# Mutating a nanobody against an Afipia DUF982 protein

The target is a DUF982 domain-containing protein from Afipia: MPWNSRFIKPIVPAKGRPIATLKDALDYISALPPSEQSAITQEIADAVEMAARGSGPLRPTEACMVRLVHGPIAIADEAPAEQPVTVRRGRPS

The starting nanobody is: QVQLQESGGGLVQAGGSLRLSCAASGRISSLDLMGWFRKAPGKEREFVAAIFWLIGITYYADSVKGRFAFSRDNAKNTVYLQMNSLKPEDTAVYYCVARKKPRTFRFRADSIDYWGQGTQVTVSS

In silico complex, binder last:
Amino acid sequence: MPWNSRFIKPIVPAKGRPIATLKDALDYISALPPSEQSAITQEIADAVEMAARGSGPLRPTEACMVRLVHGPIAIADEAPAEQPVTVRRGRPS
Amino acid sequence: QVQLQESGGGLVQAGGSLRLSCAASGRISSLDLMGWFRKAPGKEREFVAAIFWLIGITYYADSVKGRFAFSRDNAKNTVYLQMNSLKPEDTAVYYCVARKKPRTFRFRADSIDYWGQGTQVTVSS
């Protein structure tokens, strides 16, 4: 899958441009301030890269991006603890 | 730092099933991906399946989709690979693999930090 692979529907954040492609998704994650970066955002970025390289599923990755942009996914801010990174509405999907 | 121990390999007839297990120990909180690679005689190591630890997305090689299923037991720090409808071409040494959380991860390719010792799977005709 090339980086210009499109989501079914553009994801529209509160601020910034619509996220329509895998490249847009990685650009969005990369632009997040350090306080919003987490192990979850790093895994989503890796999932985006795997999809772009043809090694990962586009639709589950798109679902994670929707949850990141519109959901309360950035709840876990602890150091390298073993407890799960928590989102308010549960696991991304 | 992290030790991976595979088990569950063996000999099975084509069409049969096996379940591989991999127990992780050590600094497992530093991991963000666990999975399986395999090495068949005369072939390069190839990706089989993996899971991102936090977001839970599972990945499968095209050759195993629909036949293999990945699962995990967080209480035992163990992942499993259920292998159904086995074919002779699935014969290989199967390696449990894991990756550390990235320090710099932009546009990273798949990279593996830890490899288990491998378990032999042999599928006879």
């Amino acid at each position: 899958m090339p980086w210009n692979s499109r989501f079914i529907k553009p994801i529209v954040p509160a601020k910034g441009r619509p996220i329509a492609t895998l490249k847009d998704a990685l650009d969005y994650i990369s632009a997040l301030p350090p306080s919003e970066q987490s192990a979850i955002t790093q895994e989503i970025a890796d999932a985006v890269e795997m999809a772009a390289r043809g090694s990962g599923p586009l639709r589950p990755t798109e679902a994670c991006m929707v949850r990141l942009v519109h959901g309360p996914i950035a709840i876990a801010d602890e150091a390298p603890a073993e407890q799960p990174v928590t989102v308010r509405r549960g696991r991304p999907s | 730092q992290v030790q991976l121990q595979e088990s569950g390999g063996g000999l099975v007839q084509a069409g049969g099933s096996l379940r591989l297990s991999c127990a992780a120990s050590g600094r497992i909180s530093s991991l963000d991906l666990m999975g399986w690679f395999r090495k068949a005689p005369g072939k390069e190591r190839e990706f089989v399946a993996a899971i991102f630890w936090l977001i839970g997305i599972t990945y499968y090689a095209d050759s195993v989709k629909g036949r293999f299923a990945f699962s995990r037991d967080n209480a035992k720090n163990t992942v499993y690979l259920q292998m159904n409808s086995l074919k002779p071409e699935d014969t290989a040494v199967y390696y449990c693999v894991a990756r550390k959380k990235p320090r710099t991860f932009r546009f990273r390719a798949d990279s593996i930090d830890y490899w288990g010792q491998g378990t032999q799977v042999t599928v006879s005709s």

The site includes a target helix bearing acidic E43 and D46 alongside hydrophobic I44 and M50, a loop from S55 to P57, and a second helix with P60, T61 and C64. The starting binder meets it mainly through CDR2.

Numbering is sequential along each chain, and every mutation is in the binder. All structures and binding changes here are computed, not measured.

## Candidate 1

Does I57F disrupt the binder's association with the target? Yes, the predicted disruption is severe.

In CDR2, I57 rests against target P57, P60 and C64. With phenylalanine, no reliable bound arrangement emerges, perhaps because the ring is too bulky. The starting nanobody remains the working design.

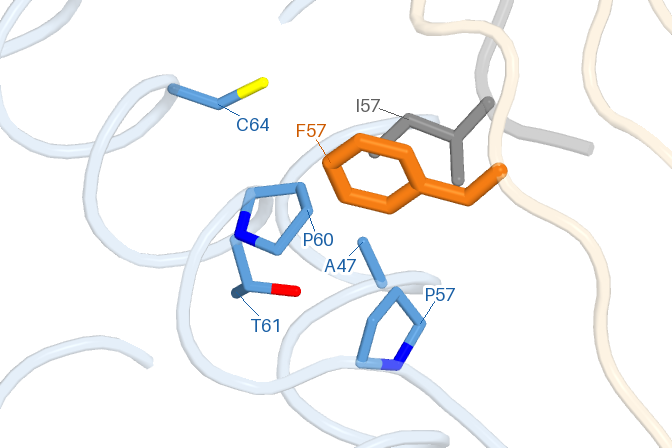
I57F near target P57, P60 and C64, with the old side chain gray, the new one orange and target residues blue. The close-ups each come from a single predicted structure, whose polar contacts are dashed; the description keeps to bonds found in a majority of the models.

## Candidate 2

If we make F52R and F105L, do we lose affinity? No, we gain predicted affinity, and both mutations carry forward.

In CDR2, F52 lies against target E43, D46 and A47, whereas arginine forms a salt bridge with D46. In CDR3, L105 keeps the contact with target D46 and adds E49. The binder also shifts, so its D32 no longer sits near the like charge of target D46. Better charge matching is a plausible cause, though neither mutation is tested alone.

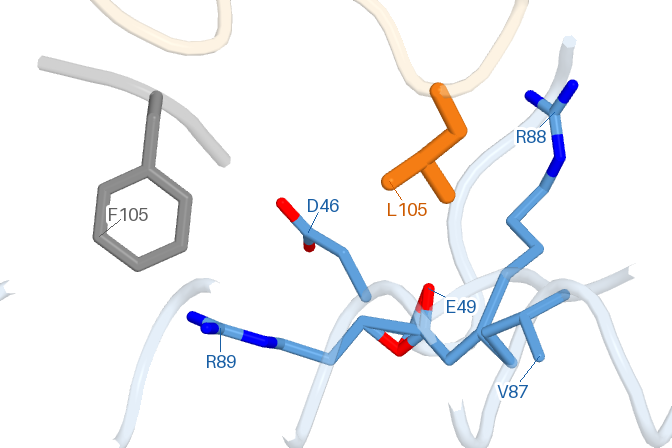
F105L with target D46, E49 and V87 to R89.

## Candidate 3

Do I55F and P102H leave binding intact? No, they greatly impair predicted binding and are dropped.

In CDR2, I55 nestles among target E43, I44 and C64 and makes a backbone hydrogen bond to E43. In CDR3, P102 has no stable contact at this stage. The mutant cannot be placed with confidence. Crowding at position 55 seems likely, but histidine could also alter CDR3.

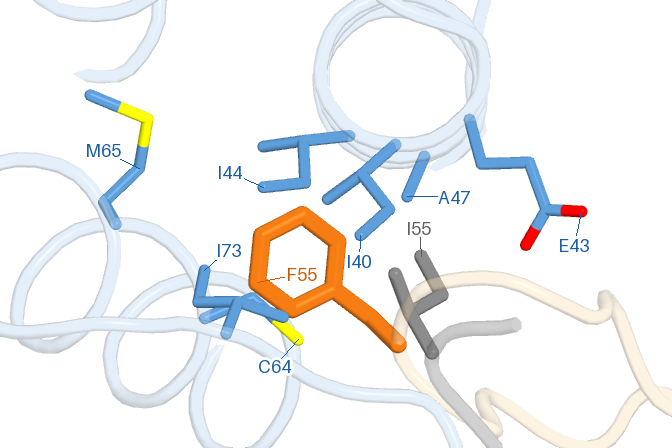
I55F among target I40, E43, I44 and C64.

## Candidate 4

Imagine the working design with only D32N and R108S added. How does its affinity compare? It is predicted to be higher, so both stay.

In CDR1, D32 now sits near the negative charge of target E43. Neutral asparagine grazes E43 and D46, presumably easing repulsion. CDR3 position 108 has no lasting contact before or after, but the pose shifts and its contribution cannot be excluded.

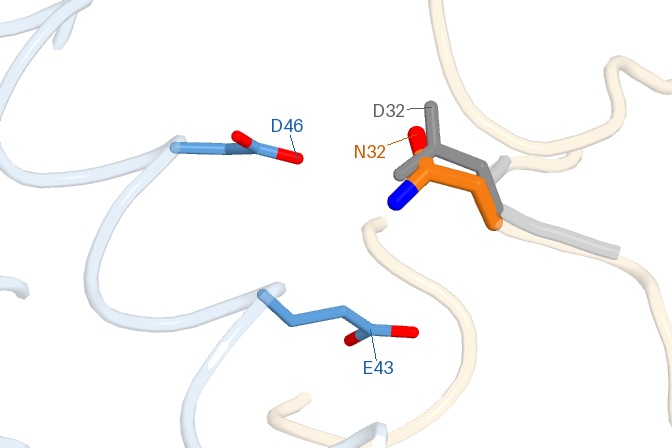
D32N beside target E43 and D46.

## Candidate 5

Does K101S disrupt association? Yes, modelled association weakens, so lysine stays.

K101 in CDR3 only brushes target Q42, and serine loses even that. The binder moves, and its L105 loses contact with target D46. Lysine may help position the loop or supply useful positive charge near an acidic surface.

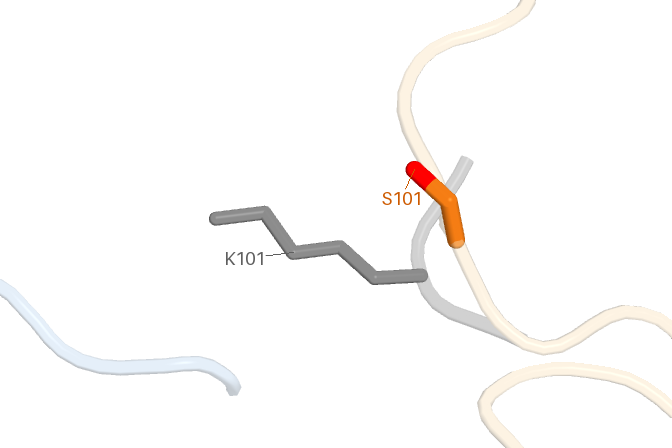
K101S in the binder.

## Candidate 6

If we make N32L, Y59V and L105F, do we lose affinity? Yes, predicted affinity falls, and none is kept.

Y59 in CDR2 covers target M50, G56 and P57, while the smaller valine only skims S55 and P57. At binder position 105, phenylalanine gives up leucine's contacts with target D46, E49 and M50. Target E43 gains packing from binder L32 and a salt bridge from R52, but loses backbone hydrogen bonds from L54 and I55. The lost packing may outweigh the gains.

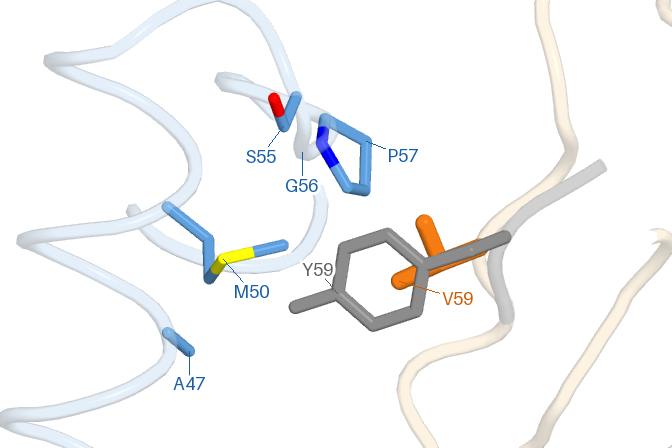
Y59V beside target M50, S55, G56 and P57.

## Candidate 7

Do S30E, R103L and F107V leave binding intact? No, computed binding is much weaker, and the working design stands.

In CDR3, L103 gains contacts with target Q42 and D46, but V107 loses phenylalanine's contact with target M50. Binder I57 also slips off target T61. CDR1 position 30 has no stable contact either way. Besides losing packing, the binder becomes more negative, which probably suits this acidic site poorly.

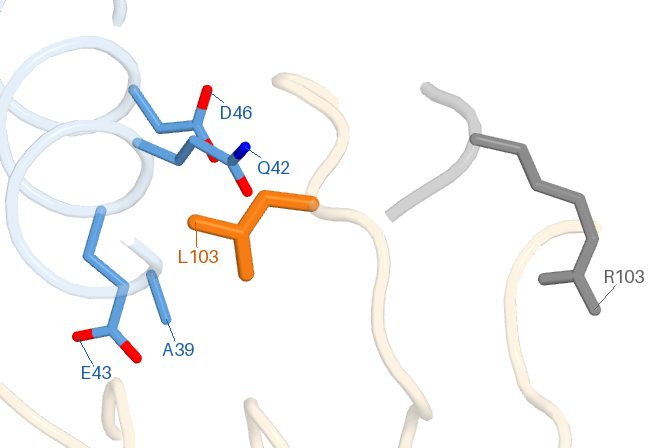
R103L near target Q42, E43 and D46.

## Candidate 8

Suppose the binder differs only by I55V, K101D and L105V. How does its affinity compare? It is predicted to be far lower, so all three are discarded.

The shorter V55 retains target E43 and C64 but loses I44. D101 gives up the light touch on target Q42 and reverses a positive charge. V105 trades target D46 for R53, and binder I57 loses target T61. Poorer packing and charge repulsion may both contribute.

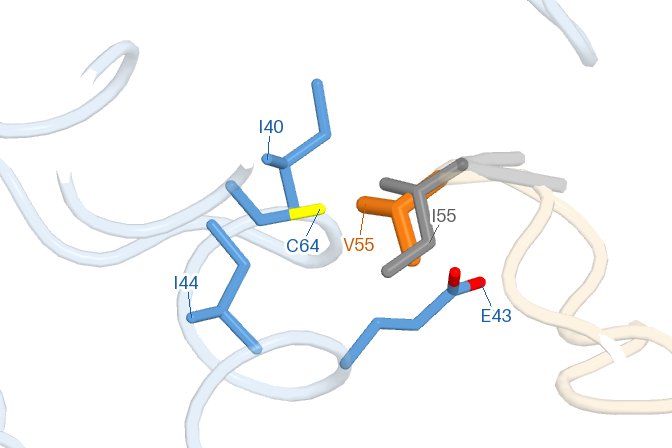
I55V among target I40, E43, I44 and C64.

## Candidate 9

Do S30E and Y59L disrupt association? Yes, predicted association suffers badly, and neither is kept.

Binder S30 has no regular target partner, whereas Y59 spans target M50, G56 and P57. The mutant yields no dependable pose. Removing the broad ring or adding negative charge could be responsible, and this pair does not separate them.

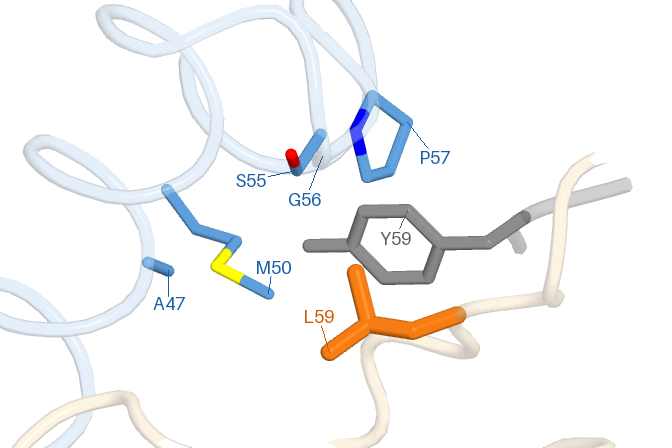
Y59L beside target M50, G56 and P57.

## Candidate 10

If we make W53L, do we lose affinity? No, modelled affinity rises, and L53 joins the working design.

W53 in CDR2 only grazes target E43, and leucine makes no lasting contact. As the pose shifts, binder R52 gains a salt bridge to target E43, while binder L54 and I55 lose their backbone hydrogen bonds to it. The benefit appears indirect, perhaps because a smaller side chain lets the loop settle differently.

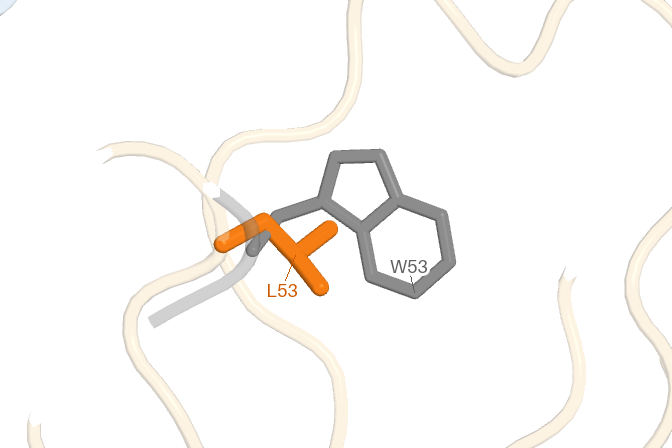
W53L in the binder.

## Candidate 11

Do L53W and R103Y leave binding intact? No, predicted binding drops sharply, and both are rejected.

With binder W53 brushing target E43 again, the two backbone hydrogen bonds return and R52 loses its bridge to E43. Binder Y103 lightly touches target D46, where arginine had no stable contact. Candidate 10 suggests that tryptophan explains some of the loss, and removing a positive charge may add to it.

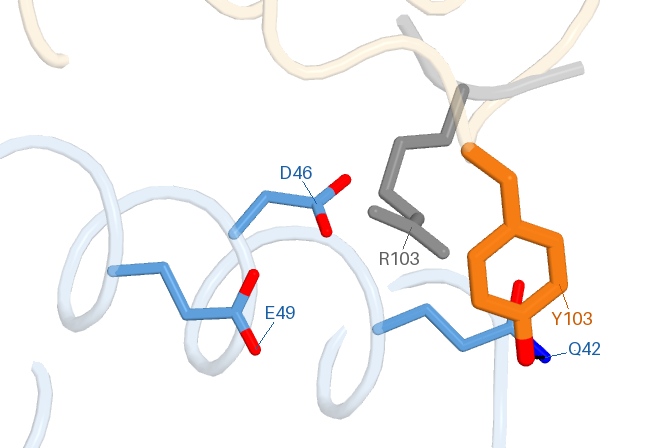
R103Y near target Q42, D46 and E49.

## Candidate 12

Picture the working design with I55M and I57F. How does its affinity compare? It is expected to be much lower, so both isoleucines stay.

They meet at target C64, with binder I55 also against target E43 and I44, and binder I57 against target P57, P60 and T61. No convincing complex emerges for the mutant. I57F is already damaging alone in candidate 1, so we learn little about methionine.

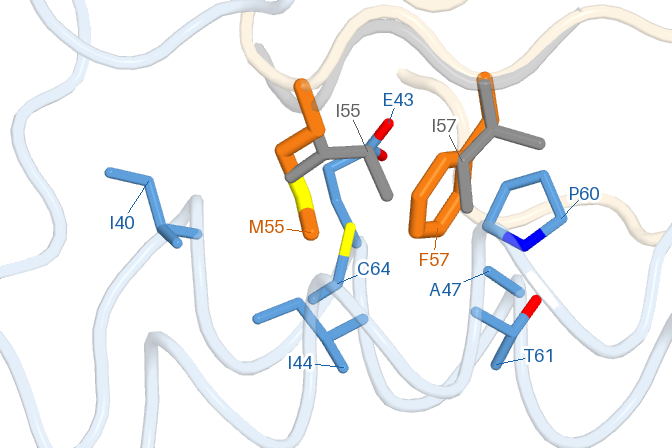
I55M and I57F near target I44, P60, T61 and C64.

## Candidate 13

Do T58I, R103K and I112F disrupt association? No, they are predicted to promote it, and all three carry forward.

CDR2 position 58 just reaches target P57 with either side chain. CDR3 positions 103 and 112 have no consistent target contact before or after. The pose shifts, but the contacts do not explain the gain.

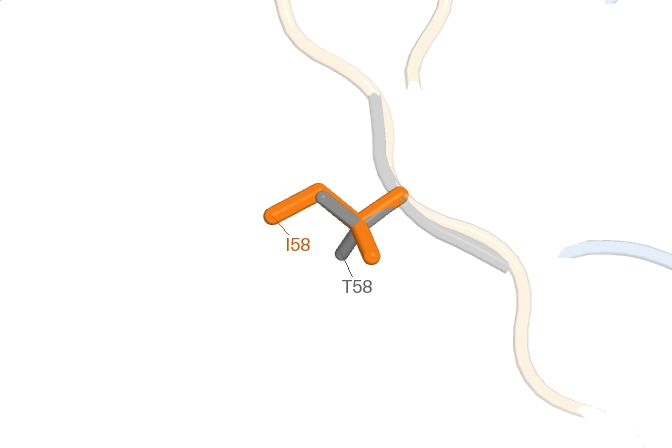
T58I in the binder.

## Candidate 14

If we make I57W, do we lose affinity? Yes, computed affinity falls steeply, and isoleucine stays.

Binder I57 fits against target P57, P60, T61 and C64, while the tryptophan version cannot be placed reliably. Together with I57F, this suggests too little room for an aromatic ring.

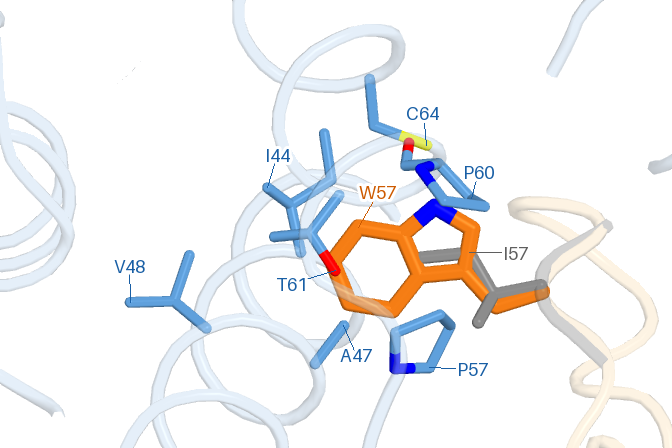
I57W among target P57, P60, T61 and C64.

## Candidate 15

Do L53P, L105I and F107I leave binding intact? No, they impair modelled binding and are set aside.

Binder P53 gains faint contacts with target E43 and I75. I105 keeps leucine's partners and adds target R53, while I107 still meets target M50. Binder R52 moves its salt bridge from target E43 to D46 and now packs against E43. Binder N32 loses a hydrogen bond to E43 as L54 regains its backbone one, and Y59 loses target S55. This rearrangement may be the cost, but no single mutation can be blamed.

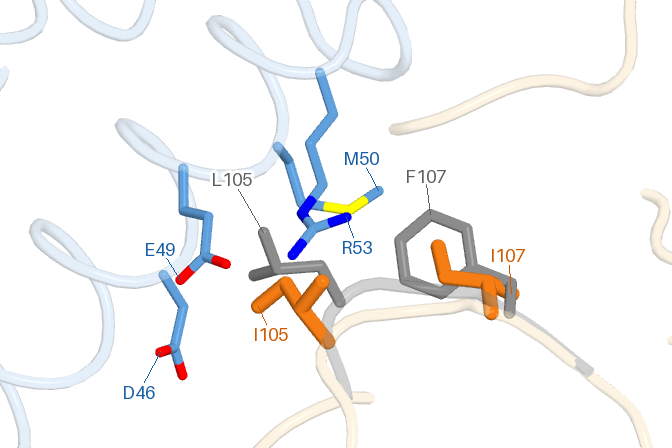
L105I and F107I beside target D46, E49, M50 and R53.

## Candidate 16

Imagine adding only L33A and S111G. How does affinity compare? It is predicted to be higher, and both are kept.

Neither CDR1 position 33 nor CDR3 position 111 holds a target contact before or after. The binder shifts so that its R106 hydrogen-bonds to target S55, while its Y59 loses contact with that serine. The smaller residues may let the loops readjust.

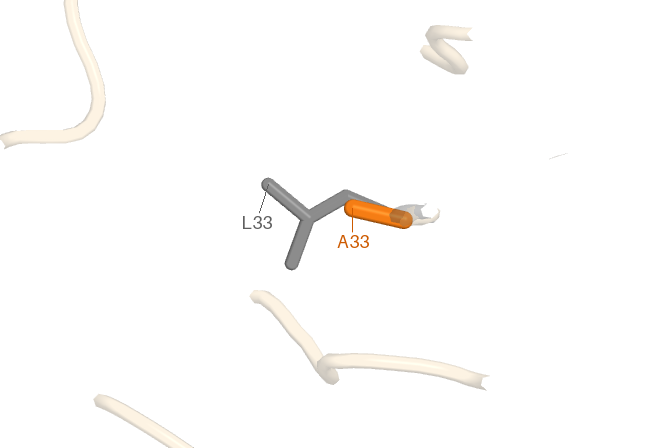
L33A in the binder.

## The final design and what the target wants

Candidate 16 is the best overall, with far better predicted binding than the start and a confidently modelled interface. It carries D32N, L33A, F52R, W53L, T58I, R103K, F105L, R108S, S111G and I112F.

Its sequence is: QVQLQESGGGLVQAGGSLRLSCAASGRISSLNAMGWFRKAPGKEREFVAAIRLLIGIIYYADSVKGRFAFSRDNAKNTVYLQMNSLKPEDTAVYYCVARKKPKTLRFSADGFDYWGQGTQVTVSS

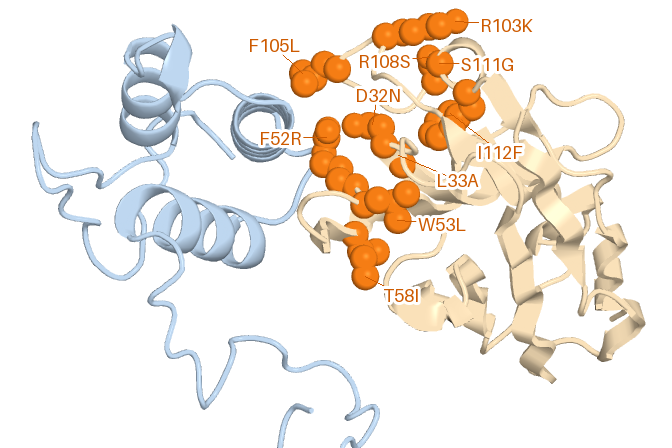
The final complex, with the target pale blue, the binder pale orange and side chains that differ from the start as orange spheres.

The predictions favor positive or neutral polar partners for the acidic helix. Binder R52 forms a salt bridge with target E43 and lies against D46, while binder N32 hydrogen-bonds to E43. At the neighboring loop, binder R106 hydrogen-bonds to target S55.

They also favor closely fitted hydrophobic side chains. Binder I55 and I57 surround target C64, and binder L54 meets target A39 and E43. Around target M50, the preferred binder combination is leucine at 105 with aromatic Y59 and F107, though these positions are only tested alongside other mutations. At binder position 53, leucine is preferred to tryptophan despite making no lasting contact.

The predictions argue most directly against aromatic rings at binder position 57 and against replacing K101 with serine. With less certainty, because the mutations come in groups, they also discourage resizing I55, shrinking Y59 or F107, and making the binder more negative at positions 30, 101 or 103.